The target is a probable nicotinate-nucleotide adenylyltransferase from Gammaproteobacteria, and the binder is a 93-residue minibinder.

Target sequence: MKITQQNRLRPAMGVFGGTFDPVHQGHLRTVASVQQQLDLAHVLFVPAARPRLRSAPIASATHRLEMLKRALASEPSFEVNDLELGRDGPSTTVLTLEALYHDYQETPICFILGIDAFLGFPQWHRWTELLGLAHFVVMSRPGMVLPVERPTWWVRAETTDLSMVHRRRAGSVVMVEVPPMDVAASNIRERLRVGDDISHSVPKSVIDYITEHQLYGFDF

Starting binder sequence: MSAEEQAAFASRLARQLLRYFQDPDGIREFFRRLREDADSDELKDLIYNLEAALYYLLYRRLHPDDDDWFGDGFADALDDDDDDDDDDDDDGQ

Backbone model:
């Protein structure tokens, strides 16, 4: 007989944050790969309001949100969530995960991020609470050199059983390999600045928006 | 030293050390040697936090505009230790 807790959990959902300046095929294909490997019900794309570790975004939050909506319009299992853009206080992962944990109480959350960002996990604001709120799905990144030994909290949380993200509410670290993609937003912005073709890297609906609003090509 | 205090110390120290490293192989070799002398879990965790912070900071220095192709999430690291202390009272669960 199945235990009551397993019967009450909904299938896990993904949460994927980023600047999306602009959103591109690397984002879409990589998240689709993770969704397929983990059998995630859907994935929330959450644009960052003010990334603390990076230069300020070039396009406004309104533009980045609209480009993201257009990119995801043909993806029925991907959804935009503008929680971060509506918040006035500090932009930290713990606040975002607390809000989603509250709003989706029966649904395990898989927070999807690159290994490079995860290396900084102990430096995140209130980081010791984060595994109580979500699973962390860590994507491999080519060229990143990793520390030889992993700390005790990582070893205890890590599982190779990918289905665990559906059976537990939170607390797992899952490593996922994704195909490498030769696309980066900084490269796309540079190609737009010099008038190069980006149609293979960016969805047509996003390219149309960029052209309509003359983004990334103006010399201010 | 709490895990949060240790991580904050490692972050501050990594910022002081970053200028002495030009590539990830230099970081890896330096910390490989340092780990050979570590004989407690607390020291191993401190060494990990410092090494990881240096990889992260070096990556950001080499790729200042890269929003990376794996996504960089909502990671808030390293520069914002003063404002974050005021939020500890809000976790009243």
């Amino acid at each position: 007989m199945k235990i009551t807790q397993q019967n009450r959990l909904r299938p896990a959902m993904g949460v994927f944050g980023g600047t999306f300046d602009p959103v591109h095929q690397g984002h879409l294909r990589t998240v689709a790969s993770v969704q397929q490997q983990l059998d995630l019900a859907h994935v929330l794309f959450v644009p960052a309001a003010r990334p603390r570790l990076r230069s300020a975004p070039i396009a406004s939050a309104t533009h980045r949100l609209e480009m993201l909506k257009r990119a995801l319009a043909s993806e029925p299992s991907f959804e935009v969530n503008d929680l971060e853009l509506g918040r006035d206080g500090p932009s930290t992962t713990v606040l975002t995960l607390e809000a989603l944990y509250h709003d989706y109480q029966e649904t395990p959350i898989c927070f999807i991020l690159g290994i490079d960002a995860f290396l900084g996990f102990p430096q995140w604001h209130r980081w010791t609470e984060l595994l109580g709120l979500a699973h962390f799905v860590v994507m491999s990144r080519p060229g990143m050199v990793l520390p030889v030994e992993r700390p005790t909290w990582w070893v205890r949380a890590e599982t190779t059983d990918l289905s665990m993200v559906h059976r537990r509410r939170a607390g797992s670290v899952v490593m996922v390999e994704v195909p490498p993609m030769d696309v980066a937003a900084s490269n796309i912005r540079e190609r737009l600045r010099v008038g190069d073709d980006i149609s293979h890297s960016v969805p047509k609906s996003v390219i149309d928006y960029i052209t309509e609003h003359q983004l990334y090509g103006f010399d201010f | 030293m709490s895990a949060e205090e240790q991580a904050a110390f490692a972050s501050r120290l990594a910022r002081q050390l970053l200028r002495y490293f030009q590539d990830p192989d230099g970081i890896r070799e330096f910390f490989r040697r340092l780990r050979e002398d570590a004989d407690s879990d607390e020291l191993k965790d401190l060494i990990y936090n410092l090494e990881a912070a240096l990889y992260y900071l070096l990556y950001r220095r080499l790729h200042p505009d890269d929003d990376d192709w794996f996504g960089d999430g909502f990671a808030d690291a390293l520069d914002d230790d003063d404002d974050d202390d005021d939020d500890d009272d809000d976790d009243g669960q």

Every structure and every verdict on binding given here was computed by structure prediction; none was measured.

The first step made two replacements in the starting design, Arg60→Tyr and Trp69→Phe. Arg60, on the binder's third helix, packed against the target's Leu53 and its side chain hydrogen-bonded to that residue's backbone. Trp69, in the loop that follows, made only light contact with the target's Thr30 and Arg141. The pair was disfavored by the calculation, and the best design so far stayed as it was. The variant's pose was too uncertain for new contacts to be read. Losing the positive charge at 60 may have weakened the hold on Leu53, but the two replacements were not separated.

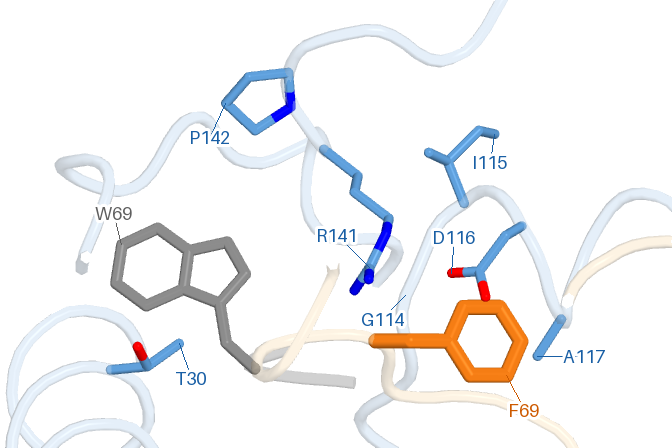
Trp69→Phe laid onto the earlier design's pose, near target residues Thr30, Asp116 and Arg141; the old side chain is gray, the new one orange and the target's residues blue. Only one of the repeated predictions is pictured each time, with dashes for its possible hydrogen bonds; the text follows the consensus of the predictions, so the two can differ.

The second step took the same starting design and made one replacement, Asp68→Tyr, in the same loop. Asp68 lightly touched the target's His27 and Arg141. Predicted affinity was about the same, so the replacement was not carried forward. The model again gave no reliable placement for the new side chain. One plausible reading is that a contact so light left little to lose when the acid's charge was removed.

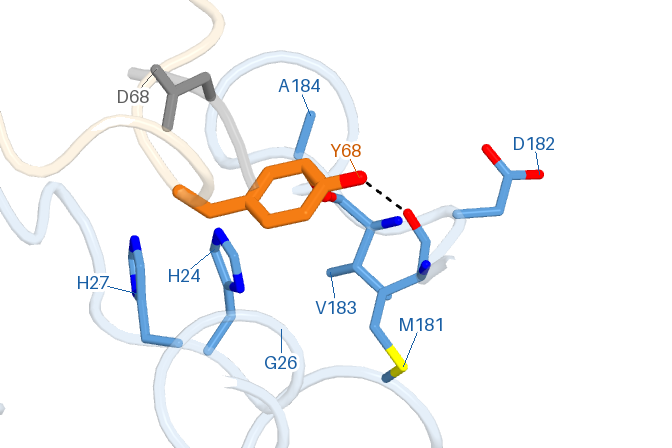
Asp68→Tyr, with target residues His24, His27 and Asp182 among those drawn.

The third step paired Glu51→Lys with Phe70→Leu. On the third helix, Glu51 packed against the target's Pro147; in the loop, Phe70 packed against its Met139. Predicted affinity was lower, and both replacements were dropped. With no dependable pose, the contacts could not explain the result. The first replacement reversed a charge and the second removed an aromatic ring, and either change, or both, might have been responsible.

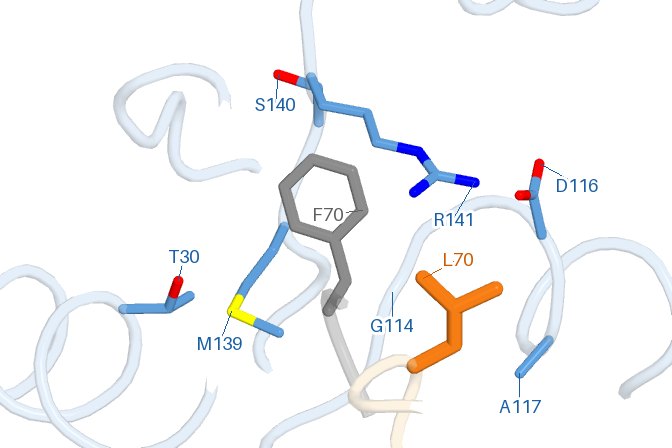
Phe70→Leu, with target residues Thr30, Met139 and Arg141 among those drawn.

The fourth step returned to the loop with Trp69→Asn and Phe70→Tyr. In the best design so far, still the starting one, Trp69 grazed the target's Thr30 and Arg141 while Phe70 packed on Met139. The calculation saw no real difference, and neither replacement was kept. The new contacts could not be read with confidence. Tyrosine is aromatic like phenylalanine, which may be why the change at 70 was tolerated in this pairing.

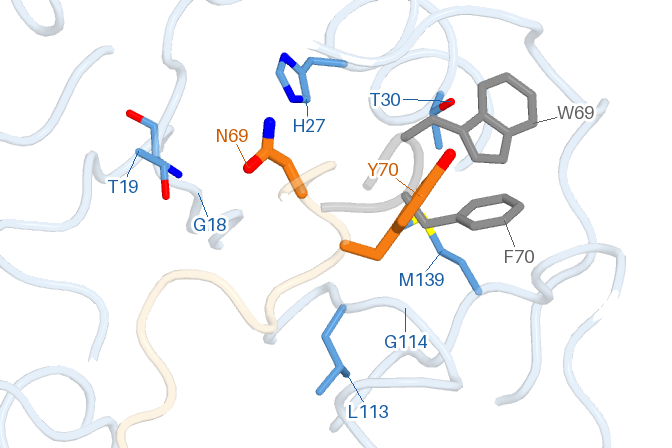
Phe70→Tyr and Trp69→Asn laid onto the earlier design's pose, near target residues Thr30, Gly114 and Met139.

The fifth step replaced a residue far along the chain, Asp87→Tyr, on the fifth helix. Asp87 had no steady contact with the target. Predicted affinity hardly moved, and the best design so far was unchanged. Tyr87 found no steady contact either, which fits the flat result. Elsewhere, the binder's Glu4 gained a hydrogen bond to the target's Thr128 and Ser11 gained one to Gln123, but these brought no predicted benefit.

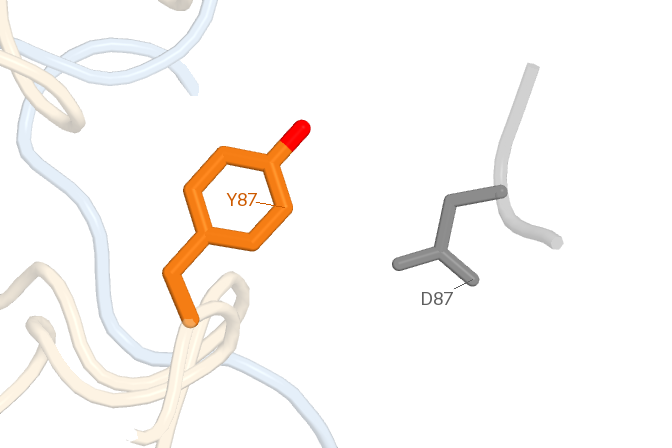
Asp87→Tyr, with the old binder laid onto the new pose; no target residue is close enough to be drawn.

The sixth step combined Arg35→Lys, on the second helix, with Ala75→Asp, on the fourth. Arg35 packed on the target's Glu149, and Ala75 lightly touched its Leu53. The pair was neither favored nor disfavored, and was set aside. Lys35 kept the positive charge but made only slight contact with Glu149, whereas Asp75 packed on Leu53. The binder's Asp45 gained packing on Pro151, while its Asp66 lost a salt bridge with Arg141. These gains and losses may simply have offset one another.

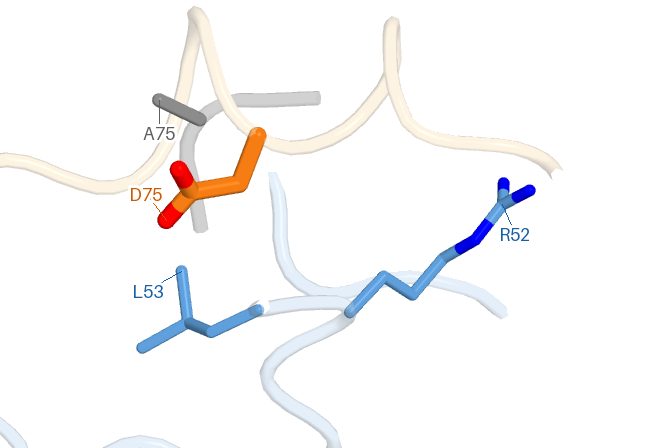
Ala75→Asp, with the old binder laid onto the new pose, near target residues Arg52 and Leu53.

The seventh step made a single replacement on the third helix, Ala52→Met. The small Ala52 packed only on the target's Leu119. The calculation strongly favored the change: predicted affinity was much higher, and Met52 became part of the best design so far. The longer side chain still packed on Leu119 and now also reached Pro122, Pro151, Trp153 and Trp154. A larger nonpolar side chain suits such a largely nonpolar cluster, which probably accounts for much of the gain. It came despite the loss of Ala7's packing on Pro122 and Tyr48's on Trp154.

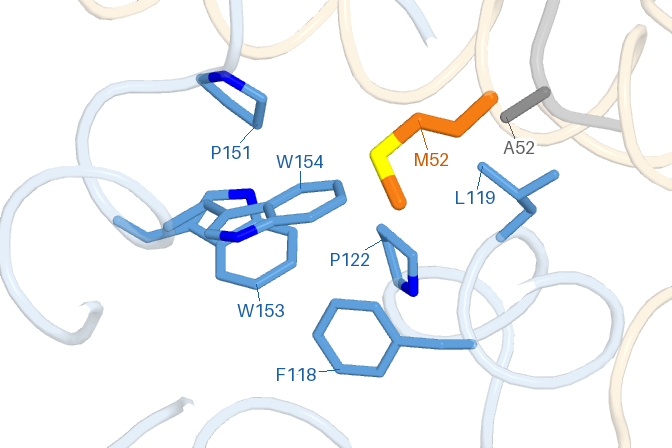
Ala52→Met, among target residues Leu119, Pro122, Pro151, Trp153 and Trp154.

The eighth step built on Met52 with Tyr48→Asn and Phe70→Pro. On the third helix, Tyr48 packed on the target's Glu149, Arg150 and Pro151 and hydrogen-bonded to Glu149. In this newer pose, the loop's Phe70 packed on Phe16 and His27. The pair was favored by the calculation, and both replacements were carried forward. Asn48 kept the packing but lost the hydrogen bond. Pro70 packed on Phe16, Thr30 and Met139, and its backbone hydrogen-bonded with that of Gly114. The added loop contacts may have helped, although the gain cannot be assigned to one replacement.

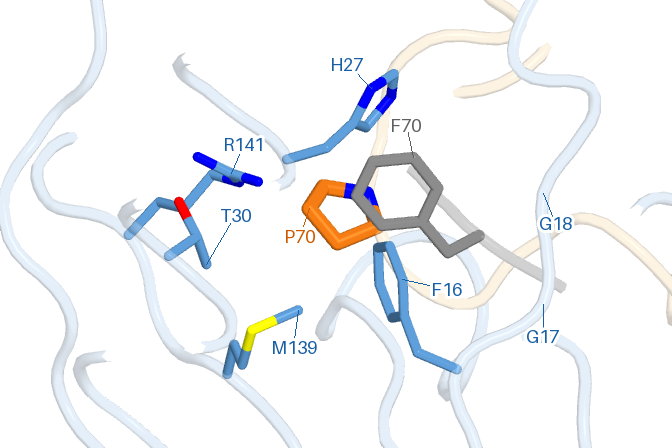
Phe70→Pro, with target residues Phe16, Thr30 and Met139 among those drawn.

The ninth step joined Ala53→Asn, on the third helix, to Ala75→Tyr, on the fourth. Ala53 lightly touched the target's Gln123, and Ala75 packed on Trp124. Predicted affinity was lower, so the best design so far stood. Yet Asn53 formed a hydrogen bond to Gln123, and Tyr75 packed on Thr93, Phe111 and Trp124. The binder's Ser11 lost its own hydrogen bond to Gln123, so one polar contact may only have replaced another. The contacts as a whole do not explain the decline.

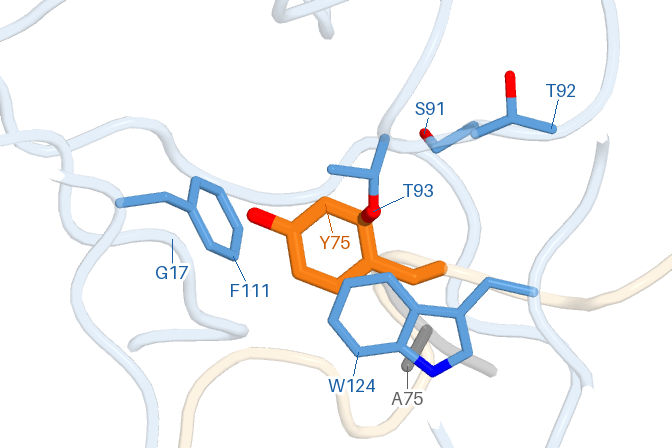
Ala75→Tyr, with target residues Thr93, Phe111 and Trp124 among those drawn.

The tenth step exchanged two arginines for nonpolar residues, Arg15→Leu on the first helix and Arg28→Ile on the second. Arg15 hydrogen-bonded to the target's Gln123, and the side chain of Arg28 did so to the backbone of Leu146. The calculation disfavored the pair, which was discarded. Leu15 had no steady contact, and Ile28 packed on Val145. Neither new side chain can form hydrogen bonds, a likely cost here, though the share due to each is unknown.

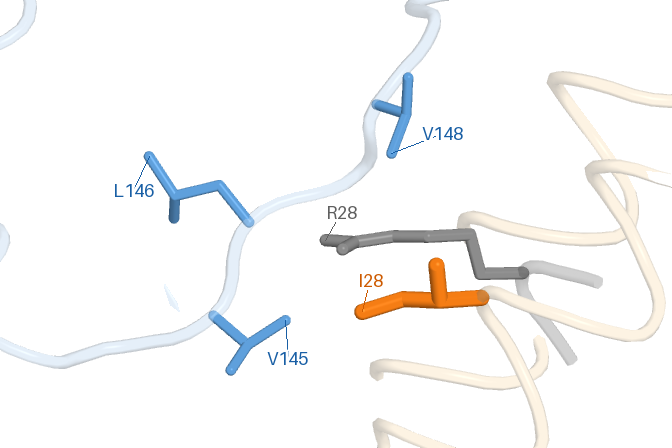
Arg28→Ile, near target residues Val145, Leu146 and Val148.

The eleventh step tried Asp25→Lys, on the second helix, and Asp80→Met, in a loop. Asp25 lightly touched the target's Val145, and Asp80 its Arg52. Predicted affinity stayed level, and neither replacement was adopted. Lys25 still only brushed Val145, and Met80 had no steady contact. Both positions seem to lie at the margin of the interface, which would explain the small effect. New polar contacts elsewhere, including a salt bridge between the binder's Asp72 and the target's Arg54, did not raise the prediction.

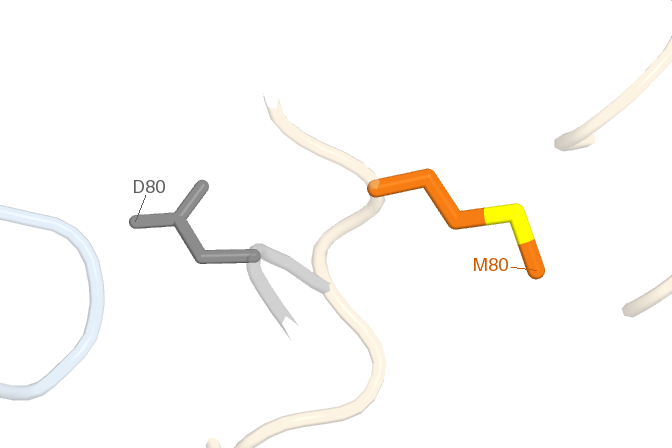
Asp80→Met, with the old binder laid onto the new pose; no target residue is close enough to be drawn.

The twelfth step tested position 75 alone, with Ala75→Glu. Ala75 packed on the target's Trp124. The replacement left the calculated result about where it was and was not retained. Glu75 made only light contact with Arg52, Ser91 and Trp124. Its negative charge could be drawn to Arg52, perhaps making up for the weaker packing on Trp124.

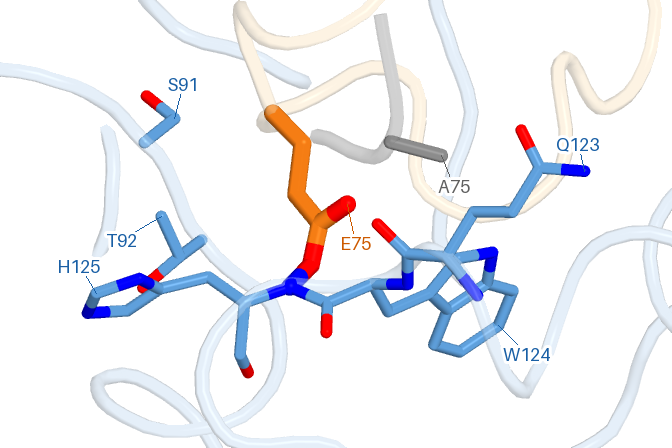
Ala75→Glu, with the old binder laid onto the new pose, near target residues Ser91 and Trp124.

The thirteenth step altered two neighbors in the loop, Pro70→Ser and Gly71→Leu. Pro70 packed on the target's Phe16, Thr30 and Met139 and shared a backbone hydrogen bond with Gly114; Gly71 made slight contacts nearby. There was no clear change in predicted affinity, and Pro70 and Gly71 remained. Ser70 touched the target only lightly, but Leu71 packed on Phe16. That new nonpolar contact may have compensated for what was lost at 70.

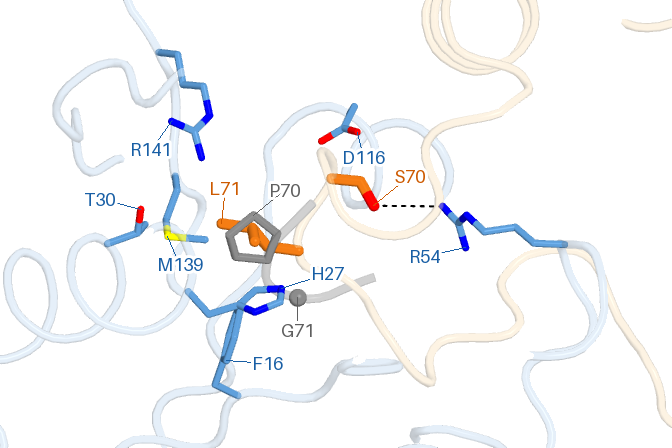
Gly71→Leu and Pro70→Ser, with target residues Phe16, Thr30 and Met139 among those drawn.

The fourteenth step paired Tyr55→Arg, on the third helix, with Pro70→Asn. Tyr55 packed on the target's Val145 and Pro147, while Pro70 had the contacts just described. The calculation rated the variant on a par with the best design so far, which was kept. Arg55 packed on Leu119 and Val145, and its side chain hydrogen-bonded to the backbone of Val145; Asn70 barely met Gly114. Arginine's ability to combine packing with hydrogen bonding may have softened the loss of the ring. The whole pose also shifted, so individual contacts are weak evidence.

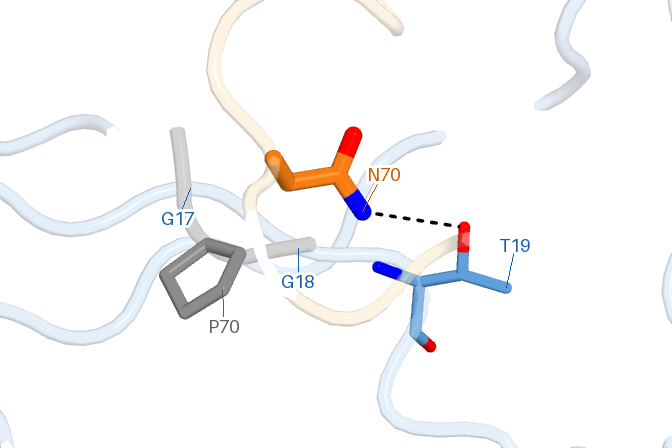
Pro70→Asn, with the old binder laid onto the new pose, near target residues Gly17, Gly18 and Thr19.

The fifteenth step brought together Asp25→Asn, on the second helix, and Tyr56→Asp, on the third. Asp25 only brushed the target's Val145; Tyr56 packed on Leu119, Gly120 and Gln123. Predicted affinity was much lower, and both replacements were rejected. Asn25 had no steady contact. Asp56 still packed on Leu119 and Gly120 but no longer on Gln123. A small, charged side chain is a poor substitute for an aromatic one beside nonpolar Leu119, so position 56 is the likelier source of the loss. The earlier tolerance of Lys25 points the same way without proving it.

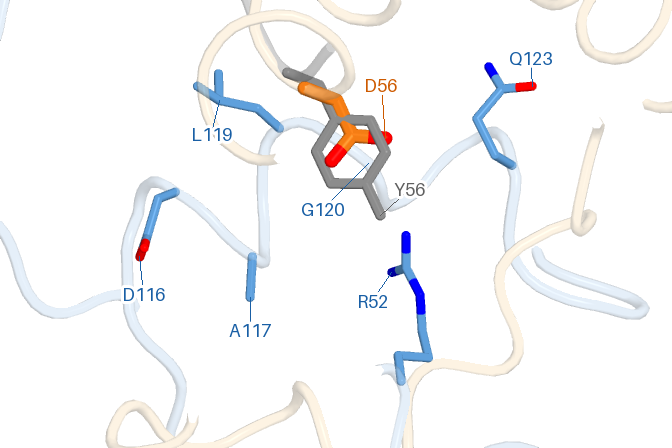
Tyr56→Asp, with target residues Leu119, Gly120 and Gln123 among those drawn.

The sixteenth step made the replacements Asn49→Phe, on the third helix, and Phe74→Asp, on the fourth. Asn49 packed on the target's Pro151 and hydrogen-bonded to Trp153. Phe74 packed on Gly17, Val46, Glu84, Thr93 and Phe111. The combination was favored, with higher predicted affinity, and both replacements entered the best design so far. Phe49 packed on Pro122, Trp127, Pro151 and Trp153, whereas Asp74 packed only on Thr92. The aromatic, nonpolar ring at 49 suits its new neighbors and may have outweighed the contacts lost at 74, but the two effects were never isolated.

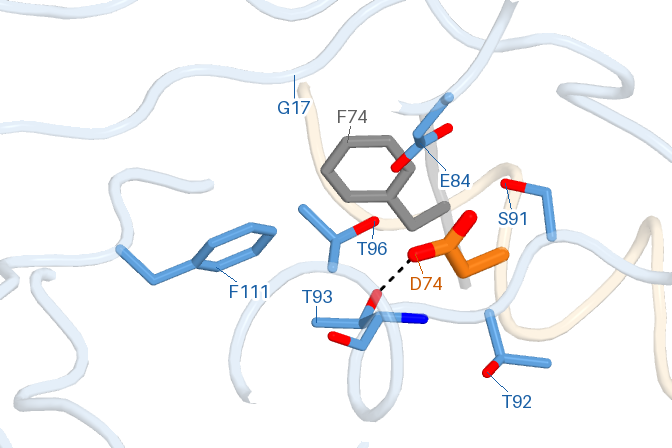
Phe74→Asp, with target residues Gly17, Thr92, Thr93 and Phe111 among those drawn.

The seventeenth step replaced a loop residue, Asp82→Ser. Asp82 had no steady contact with the target. Predicted affinity was essentially unaltered, and Asp82 stayed. Ser82 came only into slight contact with Leu53, too little, it seems, to matter.

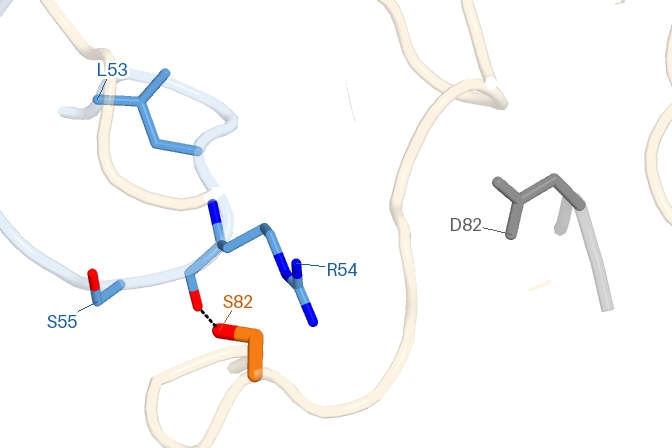
Asp82→Ser, with the old binder laid onto the new pose, near target residues Leu53, Arg54 and Ser55.

The eighteenth step was Gly73→Ala, on the fourth helix. Gly73 lightly touched the target's Arg52. The calculation gave no meaningful preference, so Gly73 was retained. Ala73 lightly touched Trp124 instead; adding one small methyl group probably changed too little to register.

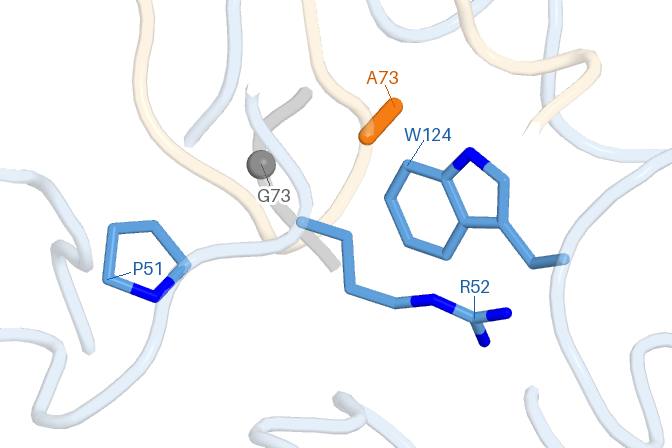
Gly73→Ala, near target residues Pro51, Arg52 and Trp124.

The best design overall was the one reached at the sixteenth step, carrying Tyr48→Asn, Asn49→Phe, Ala52→Met, Phe70→Pro and Phe74→Asp. Its predicted affinity was much higher than that of the starting design.

Final binder sequence: MSAEEQAAFASRLARQLLRYFQDPDGIREFFRRLREDADSDELKDLINFLEMALYYLLYRRLHPDDDDWPGDGDADALDDDDDDDDDDDDDGQ

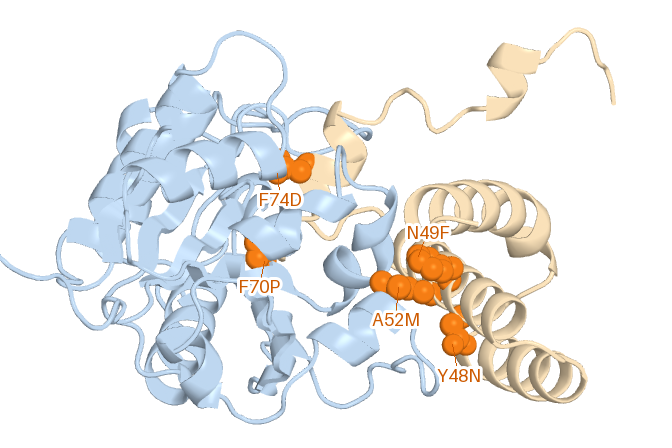
The whole final complex, with the target pale blue, the binder pale orange, and the side chains that differ from the start shown as orange spheres.

What the predictions favor, above all, is a third helix that offers nonpolar bulk to the target's Leu119, Pro122, Pro151, Trp153 and Trp154. Position 52 gives the clearest lesson, because Met was tested there alone and brought a large gain over Ala. Phe at 49 extends the same surface toward Trp127, though its benefit was seen only alongside Asp74. Position 56 appears to need an aromatic side chain against Leu119 and Gly120, and a small acid there is best avoided, with some doubt because Asp25 changed too.

Around this core, polar contacts seem worth keeping. Arg15 and Arg28 should not both be made nonpolar, and changing Arg60 together with Trp69 also carried a predicted cost. Position 48 accepted Asn in a favorable pair, so Tyr is not essential there. Position 70 is less demanding: Pro arrived in a favorable pair, yet Ser and Asn, each with a partner replacement, did about as well. Position 75 tolerated Glu alone and Asp in a pair, while Tyr, paired with Asn53, fared worse despite more contacts. Single changes at 68, 73, 82 and 87 made little difference, so the predictions favor spending effort on the third helix before the margins.